A binder for this site on bacterial phosphoglycerate mutase has to recognize a polar surface, where helices rich in charged residues meet a loop and the adjoining strands. Charged side chains and backbone groups are already well served by water, so each new contact must repay the cost of displacing it. The binder here is an antibody Fv. Every structure is computed, and every verdict on binding is a prediction from the modelled interface, with nothing measured.

Target sequence: MASLIFLTHPEVVIDPDRPVPEWPLNATGRARMERFAERLADRDVSAVYASTERKAMDGAAIVAERLGLSYDTDEALGENDRSSTGFIAPPEFWDVVREFFGNPHESIRGWERAIDAQTRIVNAVSRILREDETSGDIVVVSHGGVGCLLTAHLQKVEIGRESRPSHPGGGCFIRIDRDTFALTQDWRTIEDGFVS

Starting Fv: VH: QVQLVQSGAEVKKPGASVKVSCKASGYTSTSSLMHWVRQAPGQRLEWMGWINFKYNATKYSQKFQGRVTITRDTSASTAYMELSSLRSEDTAVYYCAGVDRDYGHRMYFDYWGQGTLVTVSS VL: DIQMTQSPSTLSASVGDRVTITCRASQSVRHRLAWYQQKPGKAPKLLIYDASTLQSGVPSRFSGSGSGTEFTLTISSLQPDDFATYYCQQVYGKVKTFGQGTKVEIK

In silico complex, binder last:
């Protein structure tokens, strides 16, 4: 049964002097993606997609290179737009994220509204499922924020009530049935791998 | 600037095996993937498979049905393509081809070896 | 595997002619399509990638178009150096496949 594997990028180089979307994966994130790419090689993966953010493209490139595939990019797979603030250091960042999910119809500090980002990521994933003509698993490398928003939609719960990944560095995934657009596997770390 | 240098031409009898080498030189712009393509006289280019140097993983064209083995020697930056149970229709020029990593999501064959003629005759 | 079909198989043309070669994929390869030029006794040379992007150093008389399943290579004014065989290749799938080739010959 073929699925869409929605994967959040792992650890990045944090560089306050560069726009956040330009941050690449760091050595830890690359190593984690390389290990996960080996697990993906045991599956029938037929397509790879990424957002246009550097960290997602880095992750998709690692997967694609291991599998001998090219990958496609789609700006609509990006994180909620946070360009109004740029980098926000923890712990303040997490306060803003909580406010974002707690007030989905409000623009928090000029960020893209959670409801708008949810509509965008649901539409982007739906479009991939509709238009991809391959028959195997699809890998989508995207982001934790929109991943949670997508999960809320798939679980049919209010934004903020969804299942959430537990790994602080990212590198978590859900599985979605290609035919039904149903959540078939809740969040797991890429280290935990696939449930048979 | 990447260069791919292949071993020299070979003449083989039906039923034998041939092993063609491809040595990559030049720094950092080569991806981990090395492809093999052959071309019989007057015929089209025919993809045979690839090896990933980093993972030592391979993928083969279904046509070559267990007759092809692609291997690597990472210390020598060299890939090998071995084709067994040779037939006269295996007479061809065999190429290795590499992908430029600097373009990220590109998988096009930017670099080609000079080709190795393998002649299979009784 | 994704099958690639070129037409025509052979094309006779004169210097200065506009030449058009088509390539059809058995399923969508999106824009993941390349064109190569090959002269006798030589390795193929990448001309166009991502369906329409000209490789560095390739003359501007070469252009590519299309997406999905239908692609075209055009030479706007054929030059003596352009008599060669042209191949399309898809790189969207795991198995990278070439078209059967189009030989452009002097008329």

Numbering runs sequentially along each chain and follows no antibody scheme. Binder residues carry the prefix VH or VL, and residues without one belong to the target. Each variant is built on the running best and compared with it.

In the starting model, VH CDR-H1 and CDR-H2 face the helical residues E34, E38, E65 and R66. CDR-H3 and VL share the stretch from G68 to D72, and VL also reaches V45, Y49, D132 and T134.

## Variant 1: VH L33G

The mutation VH L33G, in CDR-H1, leaves the predicted ranking about level. Leucine rests against E65, whereas glycine keeps no steady contact. The hydrogen bonds from VH S32 to E65 also disappear, as does the packing of VH K54 against E34. These contacts seem to contribute little on balance, and the starting design remains the running best.

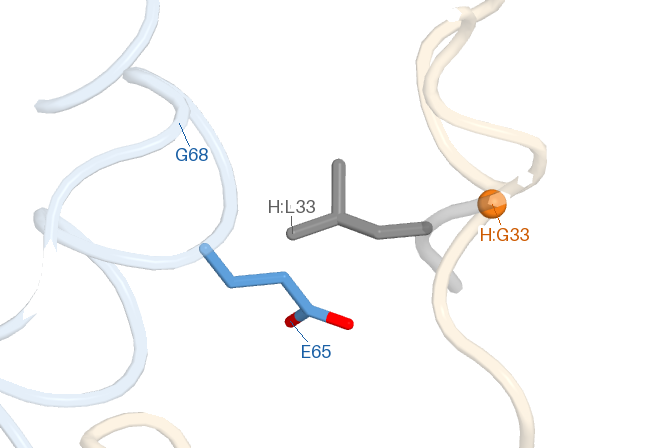
VH L33G is shown near E65 and G68, with the old side chain in gray, the new one in orange and target residues in blue. These views use one predicted model apiece and draw its polar contacts as dashes; only those that persist from model to model count as bonds in the text.

## Variant 2: VH G104W

With VH G104W in CDR-H3, the modelled interaction gets weaker. Glycine only grazes Y71, and the much larger tryptophan finds no stable partner. VH S32 loses its backbone hydrogen bond to E65, while VH L33 and VH K54 lose their packing. Variant 1 tolerates those same losses, so the cause may instead be that the loop needs glycine's small size or flexibility. The mutation is dropped.

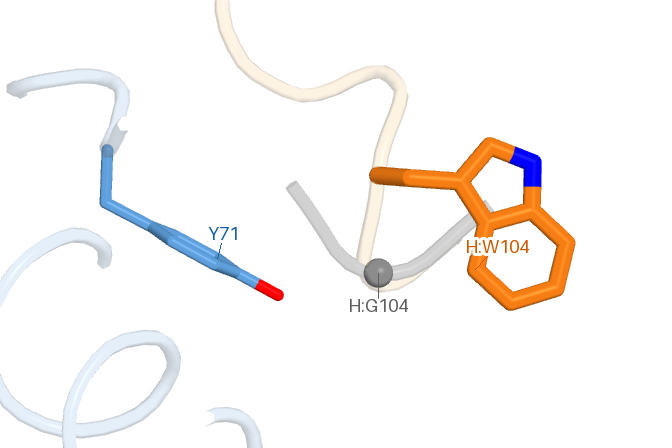
VH G104W is shown with target Y71.

## Variant 3: VL Y92D

VL Y92D, in CDR-L3, scores about the same as the running best in silico. Tyrosine hydrogen-bonds to D132 and lies against T134; aspartate does neither and merely brushes L69. Some packing by VH L33, VH K54 and VL R30 goes too. The tyrosine's contacts appear dispensable, but the change brings no gain and is not kept.

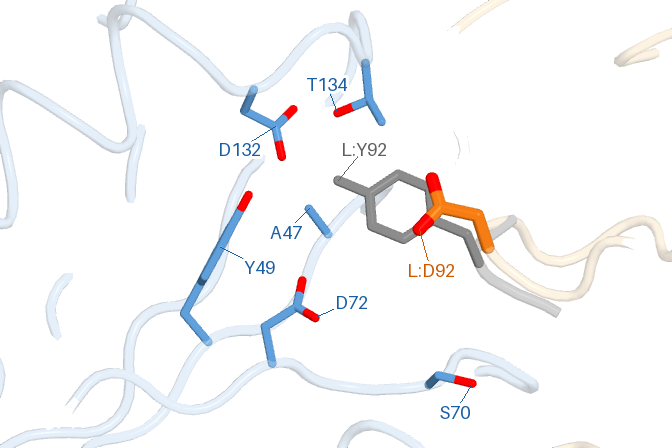
VL Y92D is shown with nearby target residues, including Y49, D132 and T134.

## Variant 4: VL K94I

VL K94I, also in CDR-L3, is expected to hurt badly. Lysine lays its chain against L69 and hydrogen-bonds to the backbone of V45. With isoleucine, the complex can no longer be modelled reliably. A short, branched hydrocarbon lacks both lysine's reach and its terminal donor, which plausibly explains the loss. Lysine stays.

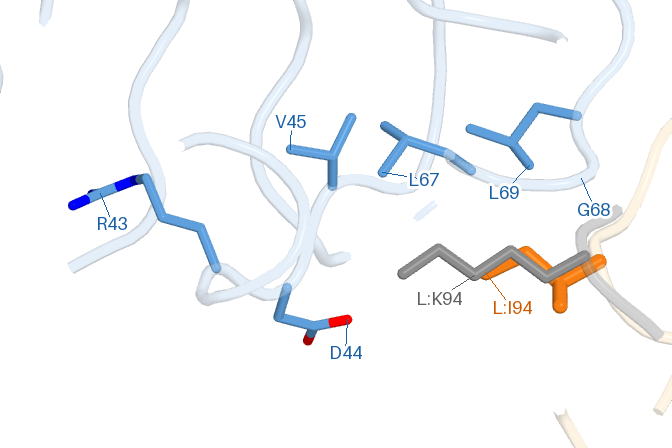
VL K94I is shown with target residues including D44, V45 and L69.

## Variant 5: VL K96L

Making VL K96L in the same loop gives a variant that ranks far worse in the predictions. Lysine hydrogen-bonds to the backbone of G68, and the leucine variant settles into no trustworthy binding arrangement. An exposed backbone carbonyl needs a donor once water is excluded, and leucine's side chain has none, so this bond may help fix the Fv in place. This lysine is retained too.

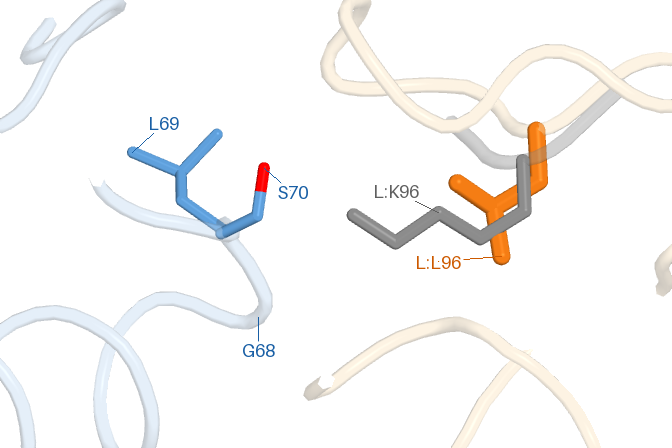
VL K96L is laid onto the earlier design's pose beside G68, L69 and S70.

## Variant 6: VH L33I and VH Y55H

Together, VH L33I in CDR-H1 and VH Y55H in CDR-H2 underperform severely in silico. Beforehand, leucine touches E65 and tyrosine lies against E34, E38 and R66; afterwards, the placement of the Fv is too uncertain to read contacts. The smaller, more polar histidine may cover that patch poorly, or the branching of isoleucine may disturb CDR-H1. Neither mutation is tested alone, and both are discarded.

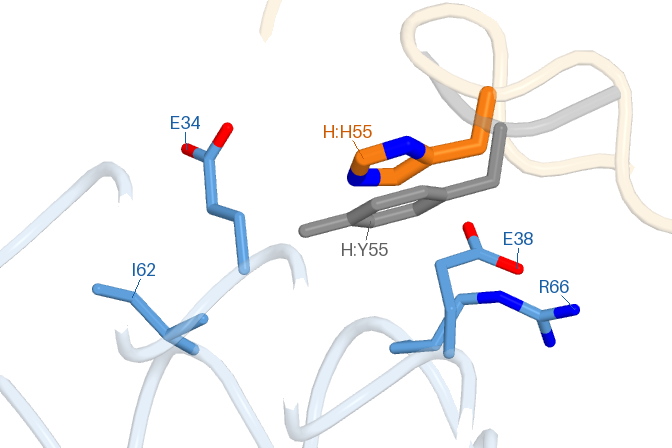
The VH Y55H mutation of this pair is shown with E34, E38, I62 and R66.

## Variant 7: VH Y55F

The modelled interaction gets stronger with VH Y55F. Phenylalanine keeps the tyrosine's contacts with E34, E38 and R66, although VH S32 gives up a hydrogen bond to E65. No new contact explains the gain. Glutamate and arginine have hydrocarbon stems that can support a ring, and removing a hydroxyl with no evident target partner may lower the cost of shedding water. This variant becomes the running best.

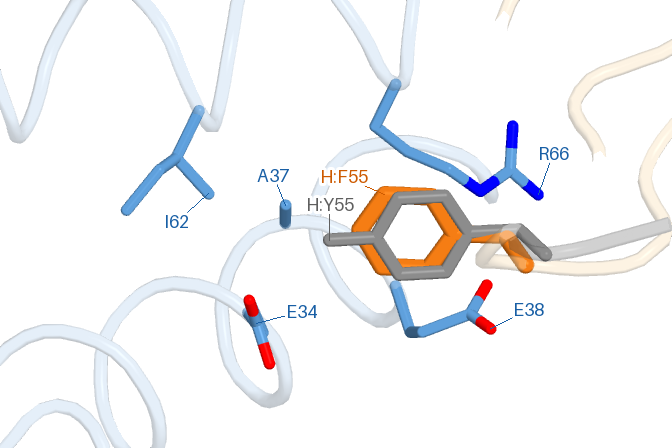
VH Y55F is shown among E34, A37, E38, I62 and R66.

## Variant 8: VL R30Y

VL R30Y, in CDR-L1, scores far below the running best in the model. Arginine forms a salt bridge with D72, and both leans on and hydrogen-bonds to Y49. Tyrosine makes only glancing contact with Y49, E131 and D132. A neutral ring cannot replace the ion pair, a likely handicap in such an acidic neighborhood. The mutation is set aside.

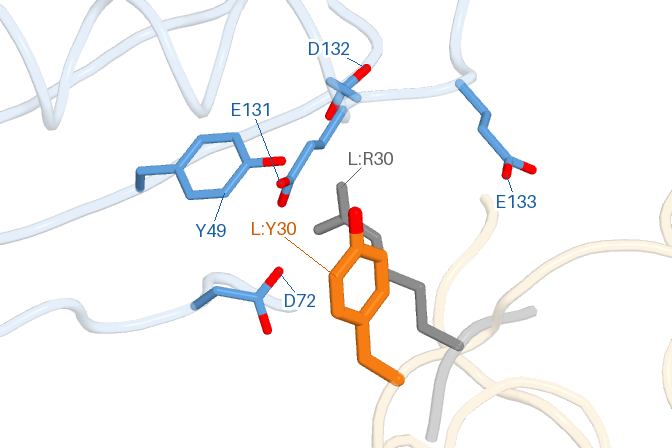
VL R30Y is shown with Y49, D72, E131, D132 and E133.

## Variant 9: VL R32K

VL R32K, further along CDR-L1, is expected to make little difference. Like arginine, lysine rests on S70, hydrogen-bonds to the backbone of Y71 and forms a salt bridge with D72. VH H105 adds a hydrogen bond to Y71 without a clear payoff. The two cations appear interchangeable here, and the running best stands.

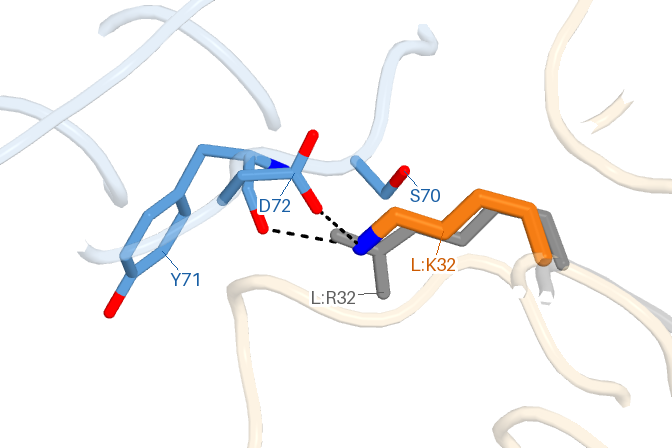
VL R32K is shown beside S70, Y71 and D72.

## Variant 10: VL R30K

The predicted ranking hardly moves with VL R30K. Lysine preserves the salt bridge to D72 and the hydrogen bond to Y49, losing only the packing against that ring. Set beside the tyrosine result, this suggests that a flexible, positively charged side chain matters more than arginine's particular shape. The change is not carried forward.

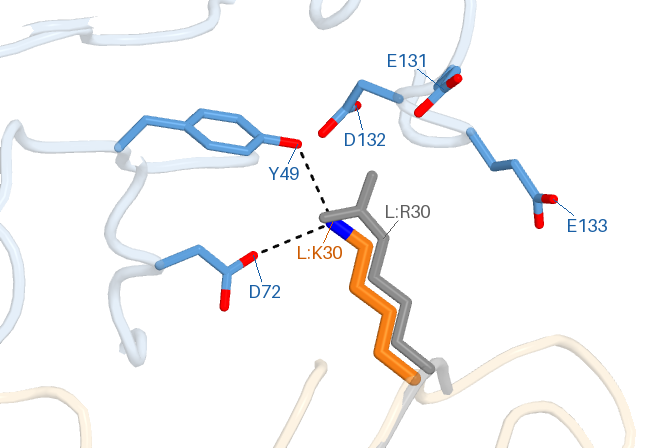
VL R30K is shown with Y49, D72 and the acidic run from E131 to E133.

## Variant 11: VH F55R

VH F55R makes the modelled interaction much weaker. Phenylalanine spans E34, E38 and R66, whereas the arginine variant yields no dependable complex. Two nearby glutamates might seem to invite a cation, but R66 could repel it, and the flat nonpolar ring is gone. The patch apparently prefers a hydrophobic cover, in keeping with phenylalanine's advantage over tyrosine. Phenylalanine stays.

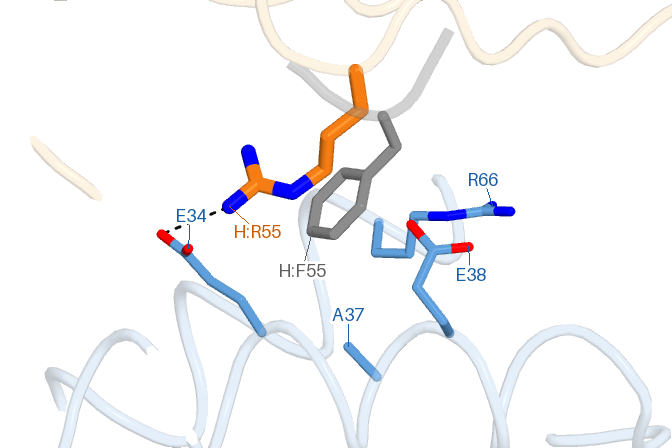
VH F55R is shown with E34, A37, E38 and R66.

## Variant 12: VH H105Q and VH R106L

The CDR-H3 pair VH H105Q and VH R106L outperforms the running best in silico. Histidine lies against Y71 and bonds to S70 through its own backbone; glutamine keeps the Y71 packing and hydrogen-bonds to the Y71 backbone instead. Arginine scarcely reaches S70, while leucine settles against E65.

Around them, the VH G104 backbone gains a hydrogen bond to Y71, VH Y103 meets R54 and VH F55 extends to A37. Contacts of VH M107 with S70 and VL Y92 with T134 are lost. The loop seems to seat more fully, though the credit cannot be divided between the mutations. Both enter the running best.

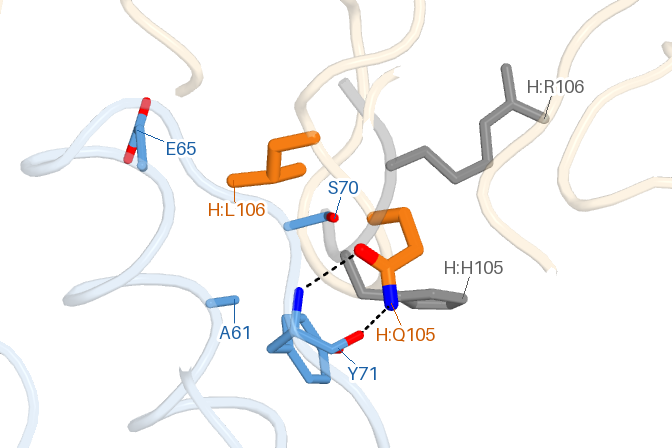
VH H105Q and VH R106L are shown with A61, E65, S70 and Y71.

## Variant 13: VH G104P

VH G104P is expected to hurt. Glycine's backbone hydrogen bond to Y71 gives way to a faint touch from proline. The recent contacts with A37 and R54 vanish, and VL R30 shifts its packing from D72 to Y49, while VL Y92 returns to T134. Proline restricts the backbone and lacks an amide hydrogen. Since tryptophan also ranks worse here, the loop probably needs a conformation that glycine adopts most easily. Glycine is kept.

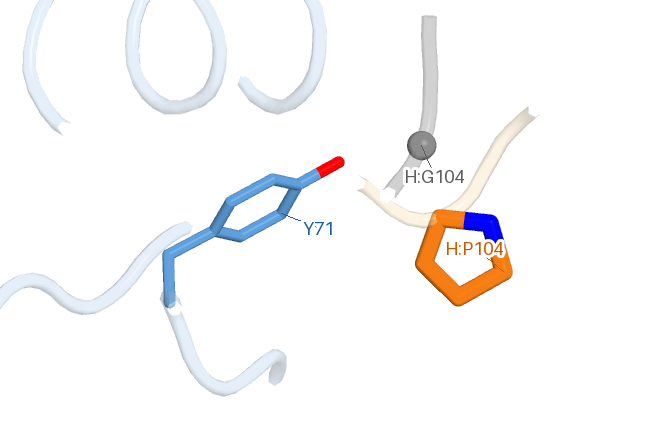
VH G104P is shown next to Y71.

## Variant 14: VL R32H

With VL R32H, the design scores above the running best in the model. Histidine keeps the S70 contact and replaces arginine's salt bridge to D72 with packing and a hydrogen bond. The bond to the Y71 backbone is lost, as is that from VL R30 to Y49. These contacts do not fully explain the gain. A compact ring may fit better than either long cation, particularly with VL R30 still pairing with D72. The mutation is adopted.

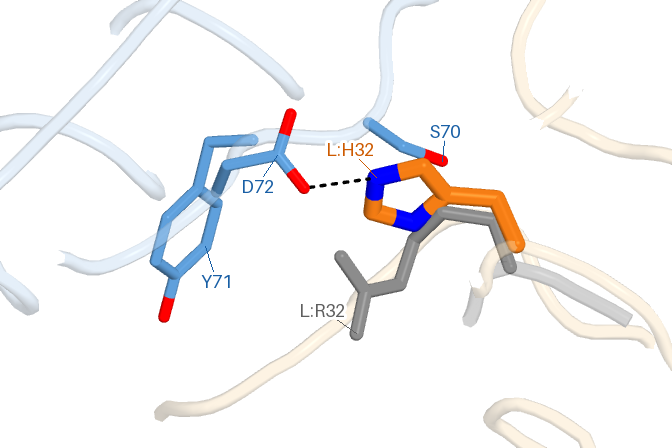
VL R32H is shown against S70, Y71 and D72.

## What the target wants

The best design overall combines VH Y55F, VH H105Q, VH R106L and VL R32H. It is predicted to rank far better than the starting Fv, and its interface is modelled with confidence.

Final Fv: VH: QVQLVQSGAEVKKPGASVKVSCKASGYTSTSSLMHWVRQAPGQRLEWMGWINFKFNATKYSQKFQGRVTITRDTSASTAYMELSSLRSEDTAVYYCAGVDRDYGQLMYFDYWGQGTLVTVSS VL: DIQMTQSPSTLSASVGDRVTITCRASQSVRHHLAWYQQKPGKAPKLLIYDASTLQSGVPSRFSGSGSGTEFTLTISSLQPDDFATYYCQQVYGKVKTFGQGTKVEIK

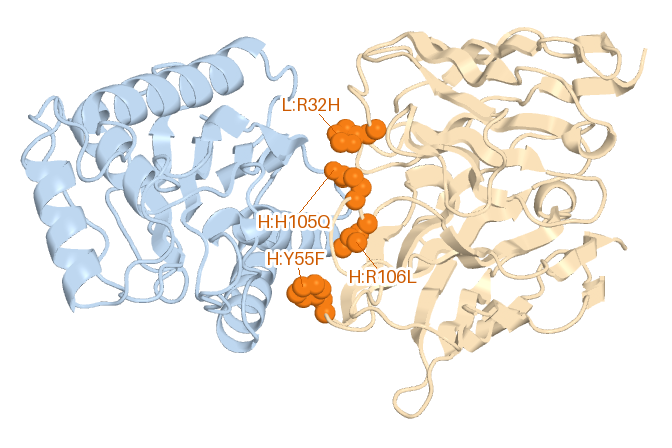
The final complex has the target in pale blue, the binder in pale orange and the side chains that differ from the start as orange spheres.

The predictions favor long hydrogen-bond donors aimed at the target's backbone: VL K94 at V45, with a salt bridge to D44 in the final model, and VL K96 at G68. At D72 they favor a cation from VL position 30, either arginine or lysine, alongside histidine at VL position 32.

On the helical side, they favor a nonpolar aromatic ring, VH F55, across E34, A37, E38 and R66. In CDR-H3, they favor flexible VH G104 followed by the VH Q105 and VH L106 pair, which engages Y71 and E65. VH L33 and VL Y92 appear more forgiving.

The changes to avoid, by these predictions, are aliphatic replacements for the two CDR-L3 lysines, tyrosine at VL position 30, bulk or rigidity at VH position 104, and arginine at VH position 55, however acidic its surroundings look.